The target was a DUF3227 domain-containing protein from Ignisphaera aggregans.

Target sequence: MSSQWLREALDVIDSKVPGFSKFILKAMEKYRDKSSGEDDACLFIDVIRKFYGNEILDIVISLLNNNYREKFIDALNYCSR

Starting antibody Fv, with heavy chain (HC) and light chain (LC) each numbered sequentially: VH: QVQLVQSGAEVKKPGSSVKVSCKASGGIFSDYVFSWVRQAPGQGLEWMGWIDVEDDLENYAQKFQGRVIITADESSNTAYMELNSLKSEDTAVYYCAKHRYDESDDDPSIANSVLDIWGQGTMVTVSS VL: DIVLTQTPLSLPVSLGDQASISCRSSQSIVSLERLNTVHWYLQKPGQSPKLLIYKTSNRASGVPDRFSGSGSGTDFTLKISRVEAEDLGVYFCSQWPLTPTLTFGAGTKLELK

Backbone model:
Amino acid sequence: MSSQWLREALDVIDSKVPGFSKFILKAMEKYRDKSSGEDDACLFIDVIRKFYGNEILDIVISLLNNNYREKFIDALNYCSR
Amino acid sequence: QVQLVQSGAEVKKPGSSVKVSCKASGGIFSDYVFSWVRQAPGQGLEWMGWIDVEDDLENYAQKFQGRVIITADESSNTAYMELNSLKSEDTAVYYCAKHRYDESDDDPSIANSVLDIWGQGTMVTVSS
Amino acid sequence: DIVLTQTPLSLPVSLGDQASISCRSSQSIVSLERLNTVHWYLQKPGQSPKLLIYKTSNRASGVPDRFSGSGSGTDFTLKISRVEAEDLGVYFCSQWPLTPTLTFGAGTKLELK
């Protein structure tokens, strides 16, 4: 995980949902091997969509504090095209 | 129209391993996600893990982490569950089940799926 | 991680009775109504489980309309308006927590008095 803010955001989510990040990080590692050059935030978003869907993505965002929520929303706009 | 046929009953000694197979017919095997669920005699259902065949990605219940290995072989359309270091409390019927996504979902995901097709079950007895 | 508590564990009935089975989830993080759904499975004697109700209230294909599901938050109910002999067996609720694992309740055995 190269993005410091993303690692910190995952820690926030884990404090509320123990074990959440463990699976997500494993899945991101697996998919990074298949796709070079993809931003960690975009990869995270893709993994959440695949396993939880868009409805859950909104819930994940709601678990973040304001600072990380804004960064994540910026990533959503950038990664969606 | 999808059918799941499992391998036959097995009797094992404590400390050994068992590998149960689940052969799928119908549909496109690489599109499937399979779960393994066990049921001890007179007890309820216990989820063990799932595998996404296309992505070759699996997840296990914490209780089985380190003892269970779930795999899939696209060439034979067969999913497998291997349980190691068997104990008497592992005596159970082991089911494979195929996930189904709600067709009305615009963005289907494994967390919104259900187990719609089940194999017939495989009895594994662990005794000394 | 989460626990699904089913009550009762055994429900003796006469044919034609109404039956009601409860499933309560220990998952209490946030009011996440979109996540707070359960699925119901029926296992008849000697058979594999079969899907009955998904997403709390949707009947699976071929399931008679005497079966209905309801609930929200942490409390969910399966009702059978008029029990028939083919409805006997063990009913399990299941749920996905935010960790991508699956949990089953302990089961409710619907049986004749």

All structures and changes in binding were computed by a predictive model, and none was measured experimentally.

## Mutant 1

HC Trp50Leu and HC Ile110Gly shrank two hydrophobic residues that lay against target Phe51, the tryptophan also meeting target Phe23. The pair was predicted to be neutral and was not kept. HC Leu50 made no stable contact, but the binder shifted, and HC Gly110 and HC Asn112 hydrogen-bonded to the backbone of target Tyr52 and Lys50, respectively. These bonds may have offset the lost packing.

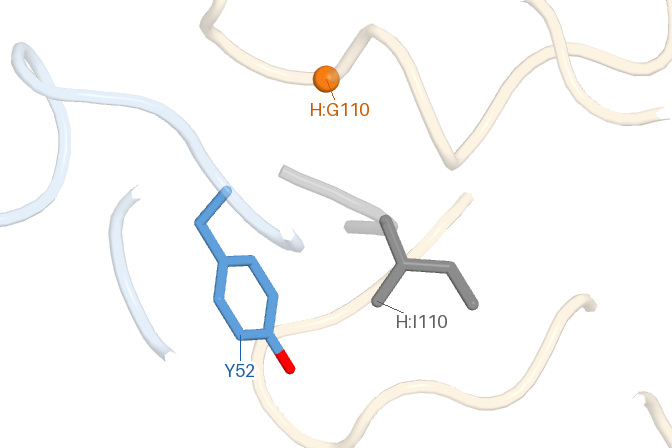
HC Ile110Gly near target Tyr52, with the old binder overlaid on the new pose (old side chain gray, new orange, target blue). The close-ups each come from a single predicted structure, whose polar contacts are dashed; some don't hold up in repeat predictions, and the text doesn't count them.

## Mutant 2

LC Leu35Gln altered a CDR-L1 residue resting on target Ile56 and Ile59, and LC Leu98Asp a CDR-L3 residue that touched target Val17 and hydrogen-bonded through its backbone to target Tyr52. Predicted affinity was essentially unchanged, and the starting design was retained. LC Gln35 lost the packing, whereas LC Asp98 preserved both interactions, the hydrogen bond presumably because it needed no particular side chain.

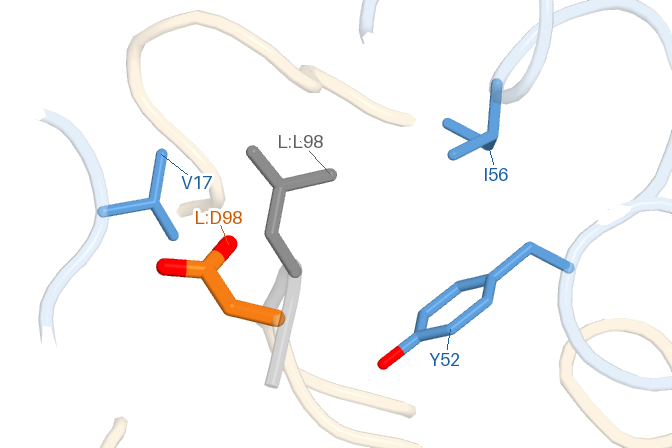
LC Leu98Asp with target Val17, Tyr52 and Ile56.

## Mutant 3

HC Leu57Pro was combined with LC Leu35Ile. HC Leu57, in CDR-H2, had nestled among target Phe23, Lys26, Ala27 and Phe51, and LC Leu35 against target Ile56 and Ile59. The mutations were predicted to weaken binding and were discarded. LC Ile35 kept its partners and added target Glu55, but HC Pro57 only grazed target Lys30, making lost CDR-H2 packing the likelier cause.

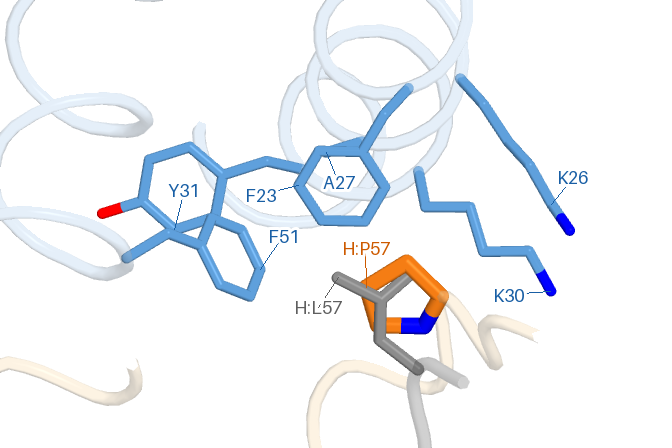
HC Leu57Pro with target Phe23, Lys26, Ala27, Lys30, Tyr31 and Phe51.

## Mutant 4

HC Leu57Gln placed a polar amide at the same site by target Phe23 and Phe51, while LC Val30Leu changed a residue without stable target contacts. Predicted affinity was lower than for the starting design. HC Gln57 touched only target Lys30, the backbone bond from HC Glu58 to target Lys26 disappeared, and LC Leu30 remained unengaged. Glutamine was probably too polar to replace leucine on this aromatic patch.

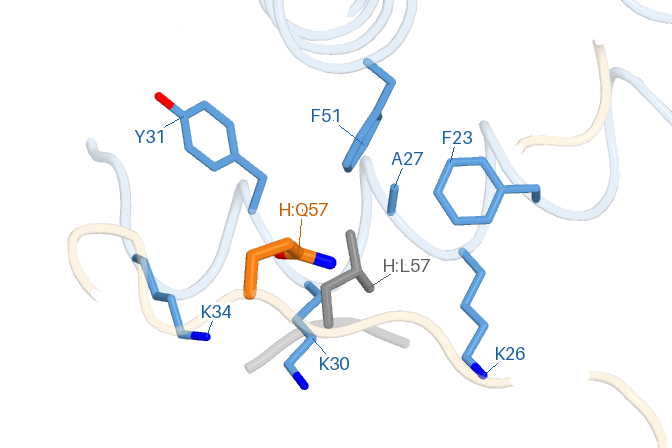
HC Leu57Gln amid target residues including Phe23, Lys26, Lys30 and Phe51.

## Mutant 5

This mutant carried HC Asp107Asn and LC Ile29Val. The CDR-H3 aspartate had contacted target Gly53 and hydrogen-bonded to target Asn54, and the isoleucine had brushed target Lys16 and Val17. The changes were predicted to be neutral and were not adopted. HC Asn107 lost the hydrogen bonds and LC Val29 stayed peripheral, suggesting that the bonds to target Asn54 contributed little.

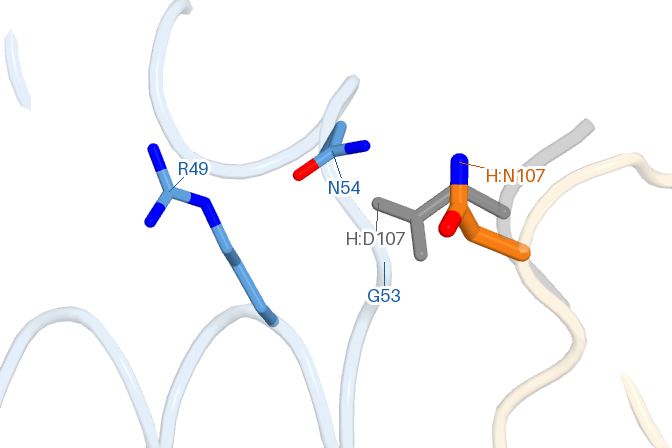
HC Asp107Asn beside target Arg49, Gly53 and Asn54.

## Mutant 6

LC Arg34Lys replaced a residue that lay on target Glu55 and formed a salt bridge with target Asp58, and LC Leu98Phe enlarged the one contacting target Val17 and Tyr52. Modelled binding stayed about the same, so neither was kept. LC Lys34 paired with target Glu55, while LC Phe98 merely skimmed target Pro18. New contacts between HC Ile110 and target Lys50 may have compensated.

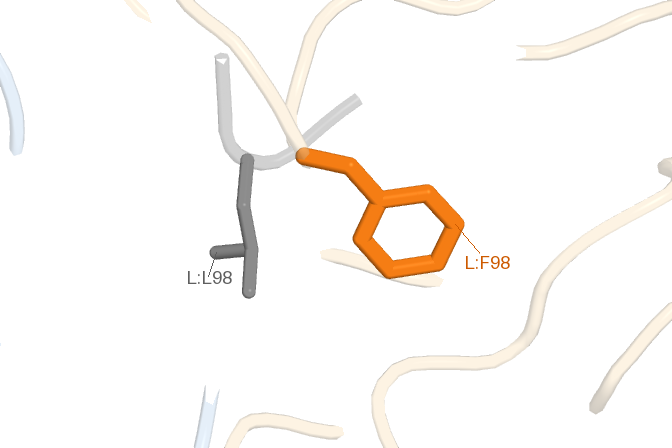
LC Leu98Phe, with the old binder superposed on the new pose and no target residue near enough to draw.

## Mutant 7

HC Asp55Gly removed a side chain that hydrogen-bonded to target Tyr31 and bridged target Lys34 and Lys50. HC Ala111Phe enlarged a residue that touched target Tyr52 and shared a backbone bond with target Phe51. Together they were predicted to strengthen binding, and the mutant became the best design so far.

HC Phe111 kept the backbone bond and lay against target Phe23, Phe51 and Tyr52. HC Gly55 made little contact, but HC Asp52 took over the bond to target Tyr31. Added aromatic packing plausibly outweighed the lost salt bridges, although neither mutation was tested alone.

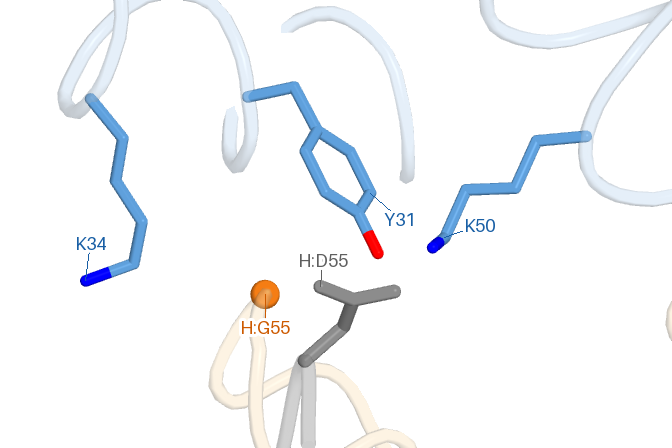
HC Asp55Gly with target Tyr31, Lys34 and Lys50.

## Mutant 8

HC Leu57Asp, HC Asp107Tyr and LC Arg34Lys were introduced together. The leucine now spanned target Phe23, Lys26, Ala27, Lys30, Tyr31 and Phe51, the aspartate bonded to the backbone of target Asn54 and Glu55, and the arginine grazed target Ile59. The combination was predicted to be strongly deleterious relative to mutant 7. HC Asp57 formed a salt bridge with target Lys30 but left both target phenylalanines, which probably cost more than the ion pair returned. HC Tyr107, now against target Arg49 and Asn54 without hydrogen bonds, may also have contributed.

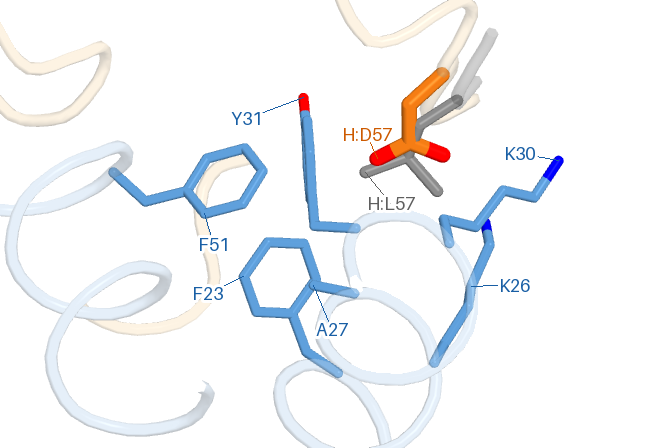
HC Leu57Asp with target Phe23, Lys26, Ala27, Lys30, Tyr31 and Phe51.

## Mutant 9

The mutations were HC Asp52Tyr, HC Pro108Leu and LC Leu98Asp. HC Asp52 had bonded to target Tyr31 and Lys50, HC Pro108 had lightly touched target Arg49 and Gly53, and LC Leu98 had rested on target Val17 and Tyr52. Predicted affinity was far lower, and mutant 7 was retained. HC Tyr52 still touched target Lys50, but the salt bridges to that lysine from HC positions 52 and 54 were gone. Since LC Leu98Asp had been tolerated in mutant 2, this lost charge pairing seemed the likelier explanation.

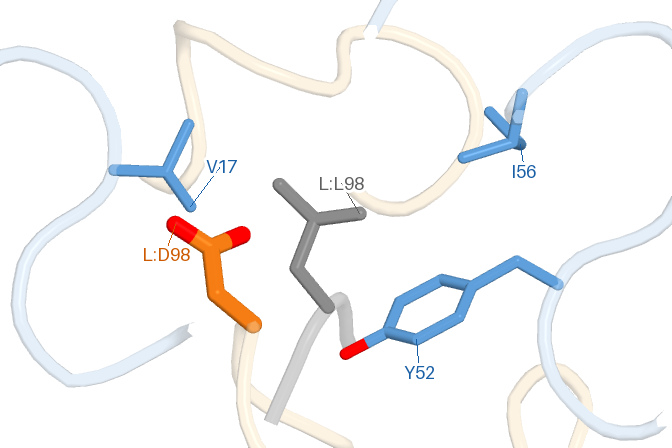
LC Leu98Asp alongside target Val17, Tyr52 and Ile56.

## Mutant 10

HC Ser109Trp enlarged a residue next to target Tyr52, while LC Leu32Met and LC Arg34Met replaced residues in firm and faint contact, respectively, with target Ile59. The set was predicted to weaken binding and was dropped. LC Met32 kept its partner and LC Met34 met target Glu55. HC Trp109 lay on target Phe51 instead of Tyr52, and HC Ile110 lost its backbone bond to target Lys50, so the bulky ring may have unsettled CDR-H3.

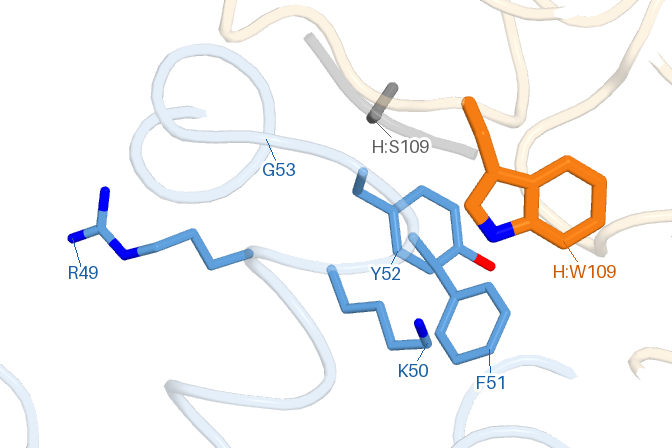
HC Ser109Trp beside target Arg49 through Gly53.

## Mutant 11

HC Leu57Phe, HC Ser109Ile and LC Ile29Asp changed, in turn, the residue on the patch around target Phe23 and Phe51, the one beside target Tyr52, and one lacking stable contacts. They were predicted to be beneficial and were carried forward in the best design so far. HC Phe57 and HC Ile109 kept their predecessors' partners, LC Asp29 stayed unengaged, and HC Asn59 regained target Phe23. Larger hydrophobic side chains may have filled the same sites more fully, but the individual contributions were not separated.

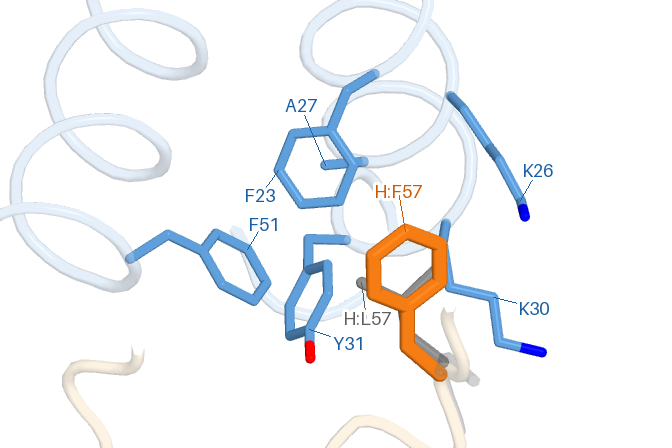
HC Leu57Phe with target Phe23, Lys26, Ala27, Lys30, Tyr31 and Phe51.

## Mutant 12

HC Asp52Asn neutralized the partner of target Tyr31 and Lys50. HC Phe111His replaced a residue that now lay on target Tyr52 and Ile56, its backbone bonded to target Phe51. Compared with mutant 11, predicted affinity was lower. HC Asn52 lost its hydrogen bond and salt bridge, and HC His111 retained the packing without the backbone bond. Either loss could have been responsible.

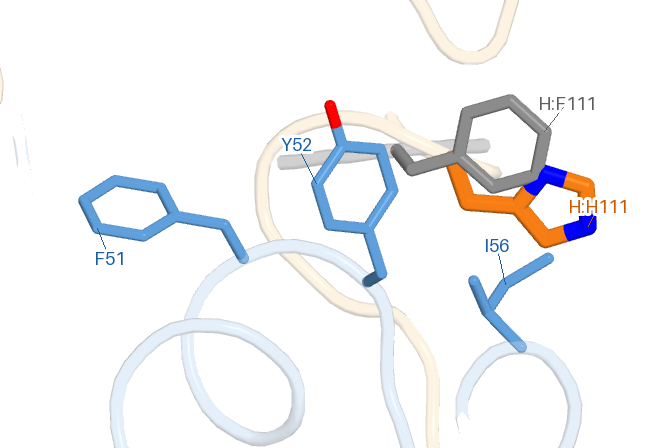
HC Phe111His near target Phe51, Tyr52 and Ile56.

## Mutant 13

In CDR-L3, LC Leu98Gly removed a side chain contacting target Val17, Phe20, Tyr52 and Ile56, and LC Pro100Leu replaced one touching target Phe23. The result was predicted to be neutral, leaving mutant 11 the best design so far. LC Gly98 kept only its backbone bond to target Tyr52, whereas LC Leu100 reached target Phe23, Phe51 and Tyr52. Packing gained at one position may have balanced that lost at the other.

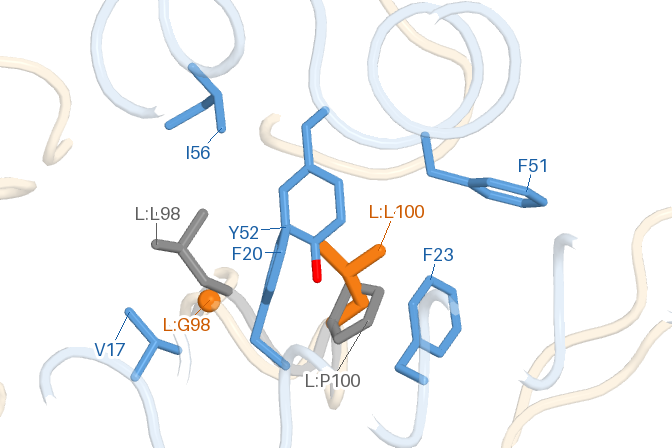
LC Leu98Gly and LC Pro100Leu with target Val17, Phe20, Phe23, Phe51, Tyr52 and Ile56.

## Mutant 14

HC Phe57Glu put a charge in place of the ring spanning target Phe23, Tyr31, Phe51 and their neighbors, and HC Pro108Trp enlarged a residue that scarcely reached target Lys50. The pair was predicted to weaken binding greatly and was rejected. HC Glu57 retained only target Ala27 and Phe51, while HC Trp108 met target Glu55 and Ile56. As in mutant 8, a carboxylate appeared poorly suited to the hydrophobic patch.

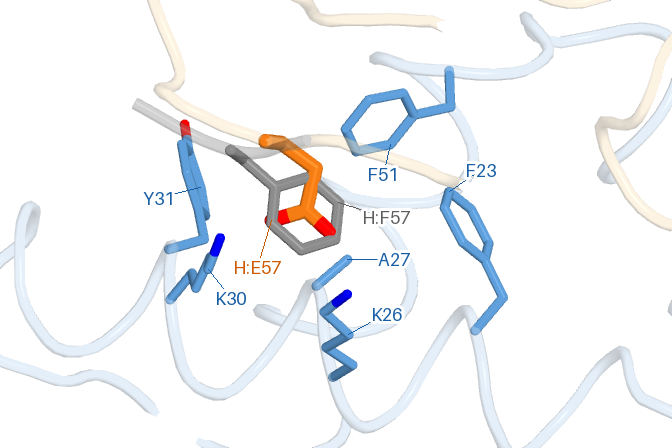
HC Phe57Glu with target Phe23, Lys26, Ala27, Lys30, Tyr31 and Phe51.

## Mutant 15

HC Glu54Asp shortened a salt-bridge partner of target Lys50, and HC Phe57Trp enlarged the ring on the patch around target Phe23. The mutant was predicted to be deleterious and was set aside. Both residues kept their contacts, and HC Asp54 added a backbone bond to target Lys34, so their own interactions did not explain the result. Contacts from HC Asn59 to target Phe23 and from LC Thr99 to target Gly19 were lost, possibly through crowding by tryptophan.

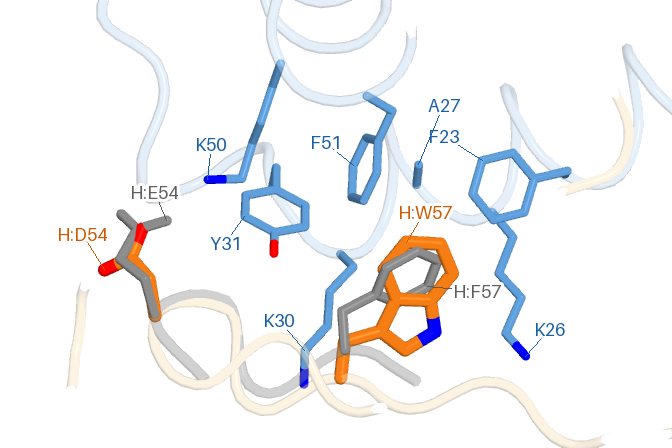
HC Phe57Trp and HC Glu54Asp among target residues including Phe23, Tyr31, Lys50 and Phe51.

## Mutant 16

HC Pro108Leu was paired with LC Arg34Asn. The proline had been in marginal contact with target Lys50, and the arginine had leaned on target Ile59. Predicted affinity fell below that of mutant 11. HC Leu108 reached target Arg49, while LC Asn34 largely withdrew from target Ile59. That withdrawal, or the loss of proline's restraint on CDR-H3, might account for the decline.

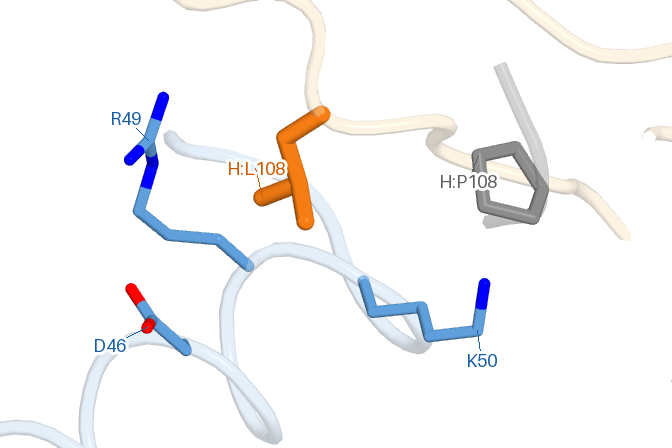
HC Pro108Leu near target Asp46, Arg49 and Lys50, with the old binder overlaid on the new pose.

## Mutant 17

HC Gly55Asp restored the original aspartate where glycine had only brushed target Lys30, Tyr31 and Lys34, and LC Pro100Leu again replaced the proline on target Phe23. These mutations were predicted to strengthen binding, giving a new best design so far.

HC Asp55 hydrogen-bonded to target Lys30 and Tyr31 and bridged target Lys34 and Lys50, although HC Glu54 lost its own salt bridge. LC Leu100 added target Phe51 and Tyr52, this time with LC Leu98 intact. Both the charge pairing and the packing may have helped.

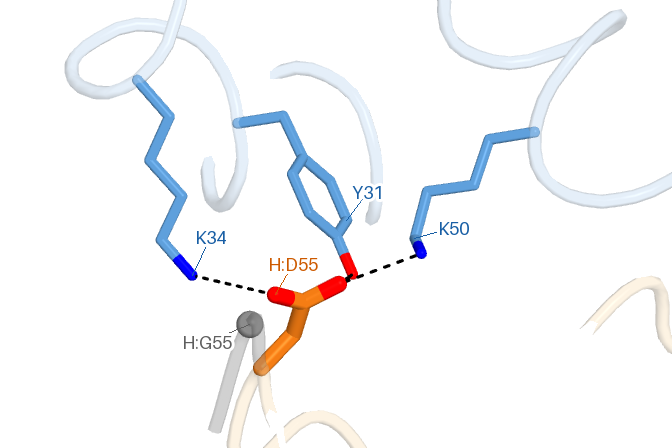
HC Gly55Asp with target Tyr31, Lys34 and Lys50.

## Mutant 18

HC Ser104Asp and LC Glu33Ala altered two loop residues with no persistent target contact. They were predicted to be neutral and were not retained. Neither new residue engaged the target. LC Ser31 lost a hydrogen bond to target Lys16 and LC Arg34 left target Ile59, suggesting that these contacts were dispensable here.

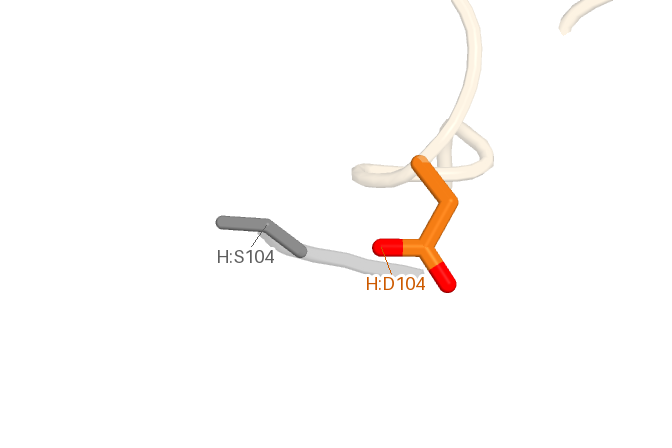
HC Ser104Asp, with the old binder superposed on the new pose and no target residue close enough to show.

## Final design

The best design overall was mutant 17, with far higher predicted affinity than the starting design and a confidently modelled interface. It carried HC Leu57Phe, Ser109Ile and Ala111Phe, together with LC Ile29Asp and Pro100Leu.

Final sequence: VH: QVQLVQSGAEVKKPGSSVKVSCKASGGIFSDYVFSWVRQAPGQGLEWMGWIDVEDDFENYAQKFQGRVIITADESSNTAYMELNSLKSEDTAVYYCAKHRYDESDDDPIIFNSVLDIWGQGTMVTVSS VL: DIVLTQTPLSLPVSLGDQASISCRSSQSDVSLERLNTVHWYLQKPGQSPKLLIYKTSNRASGVPDRFSGSGSGTDFTLKISRVEAEDLGVYFCSQWPLTLTLTFGAGTKLELK

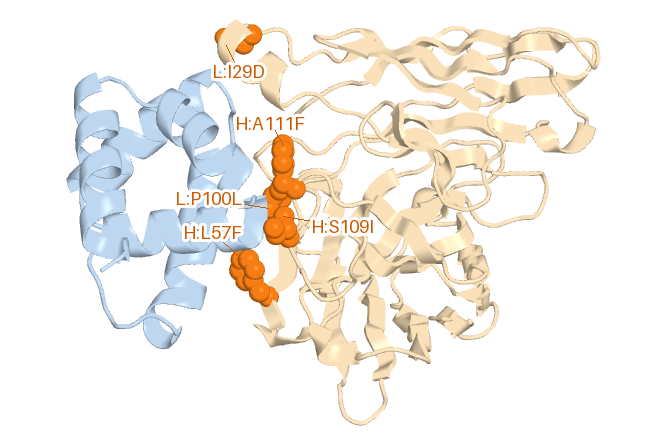
The final complex, with the target pale blue, the binder pale orange and side chains that differ from the start as orange spheres.

The predictions favored hydrophobic coverage of target Phe23, Phe51 and Tyr52, although mutations always came in groups and preferences at single positions were inferred. HC position 57 gave the clearest pattern: designs with phenylalanine fared best, leucine was serviceable, and every mutant with proline, glutamine, aspartate, glutamate or tryptophan there had lower predicted affinity. Aromatic HC Phe111 and aliphatic HC Ile109 and LC Leu100 extended this core, with backbone bonds from CDR-H3 to target Phe51 and from LC Leu98 to target Tyr52.

Beside the core, the predictions favored aspartates at HC positions 52 and 55, facing target Lys50 and, for the latter, target Tyr31 and Lys34. LC Asp29 also paired with target Lys16 in the final model, but CDR-L1 generally appeared more tolerant. The changes to avoid were an acidic side chain at HC position 57, loss of the charge on HC Asp52 and, less certainly, tryptophan at HC position 109 or replacement of HC Pro108.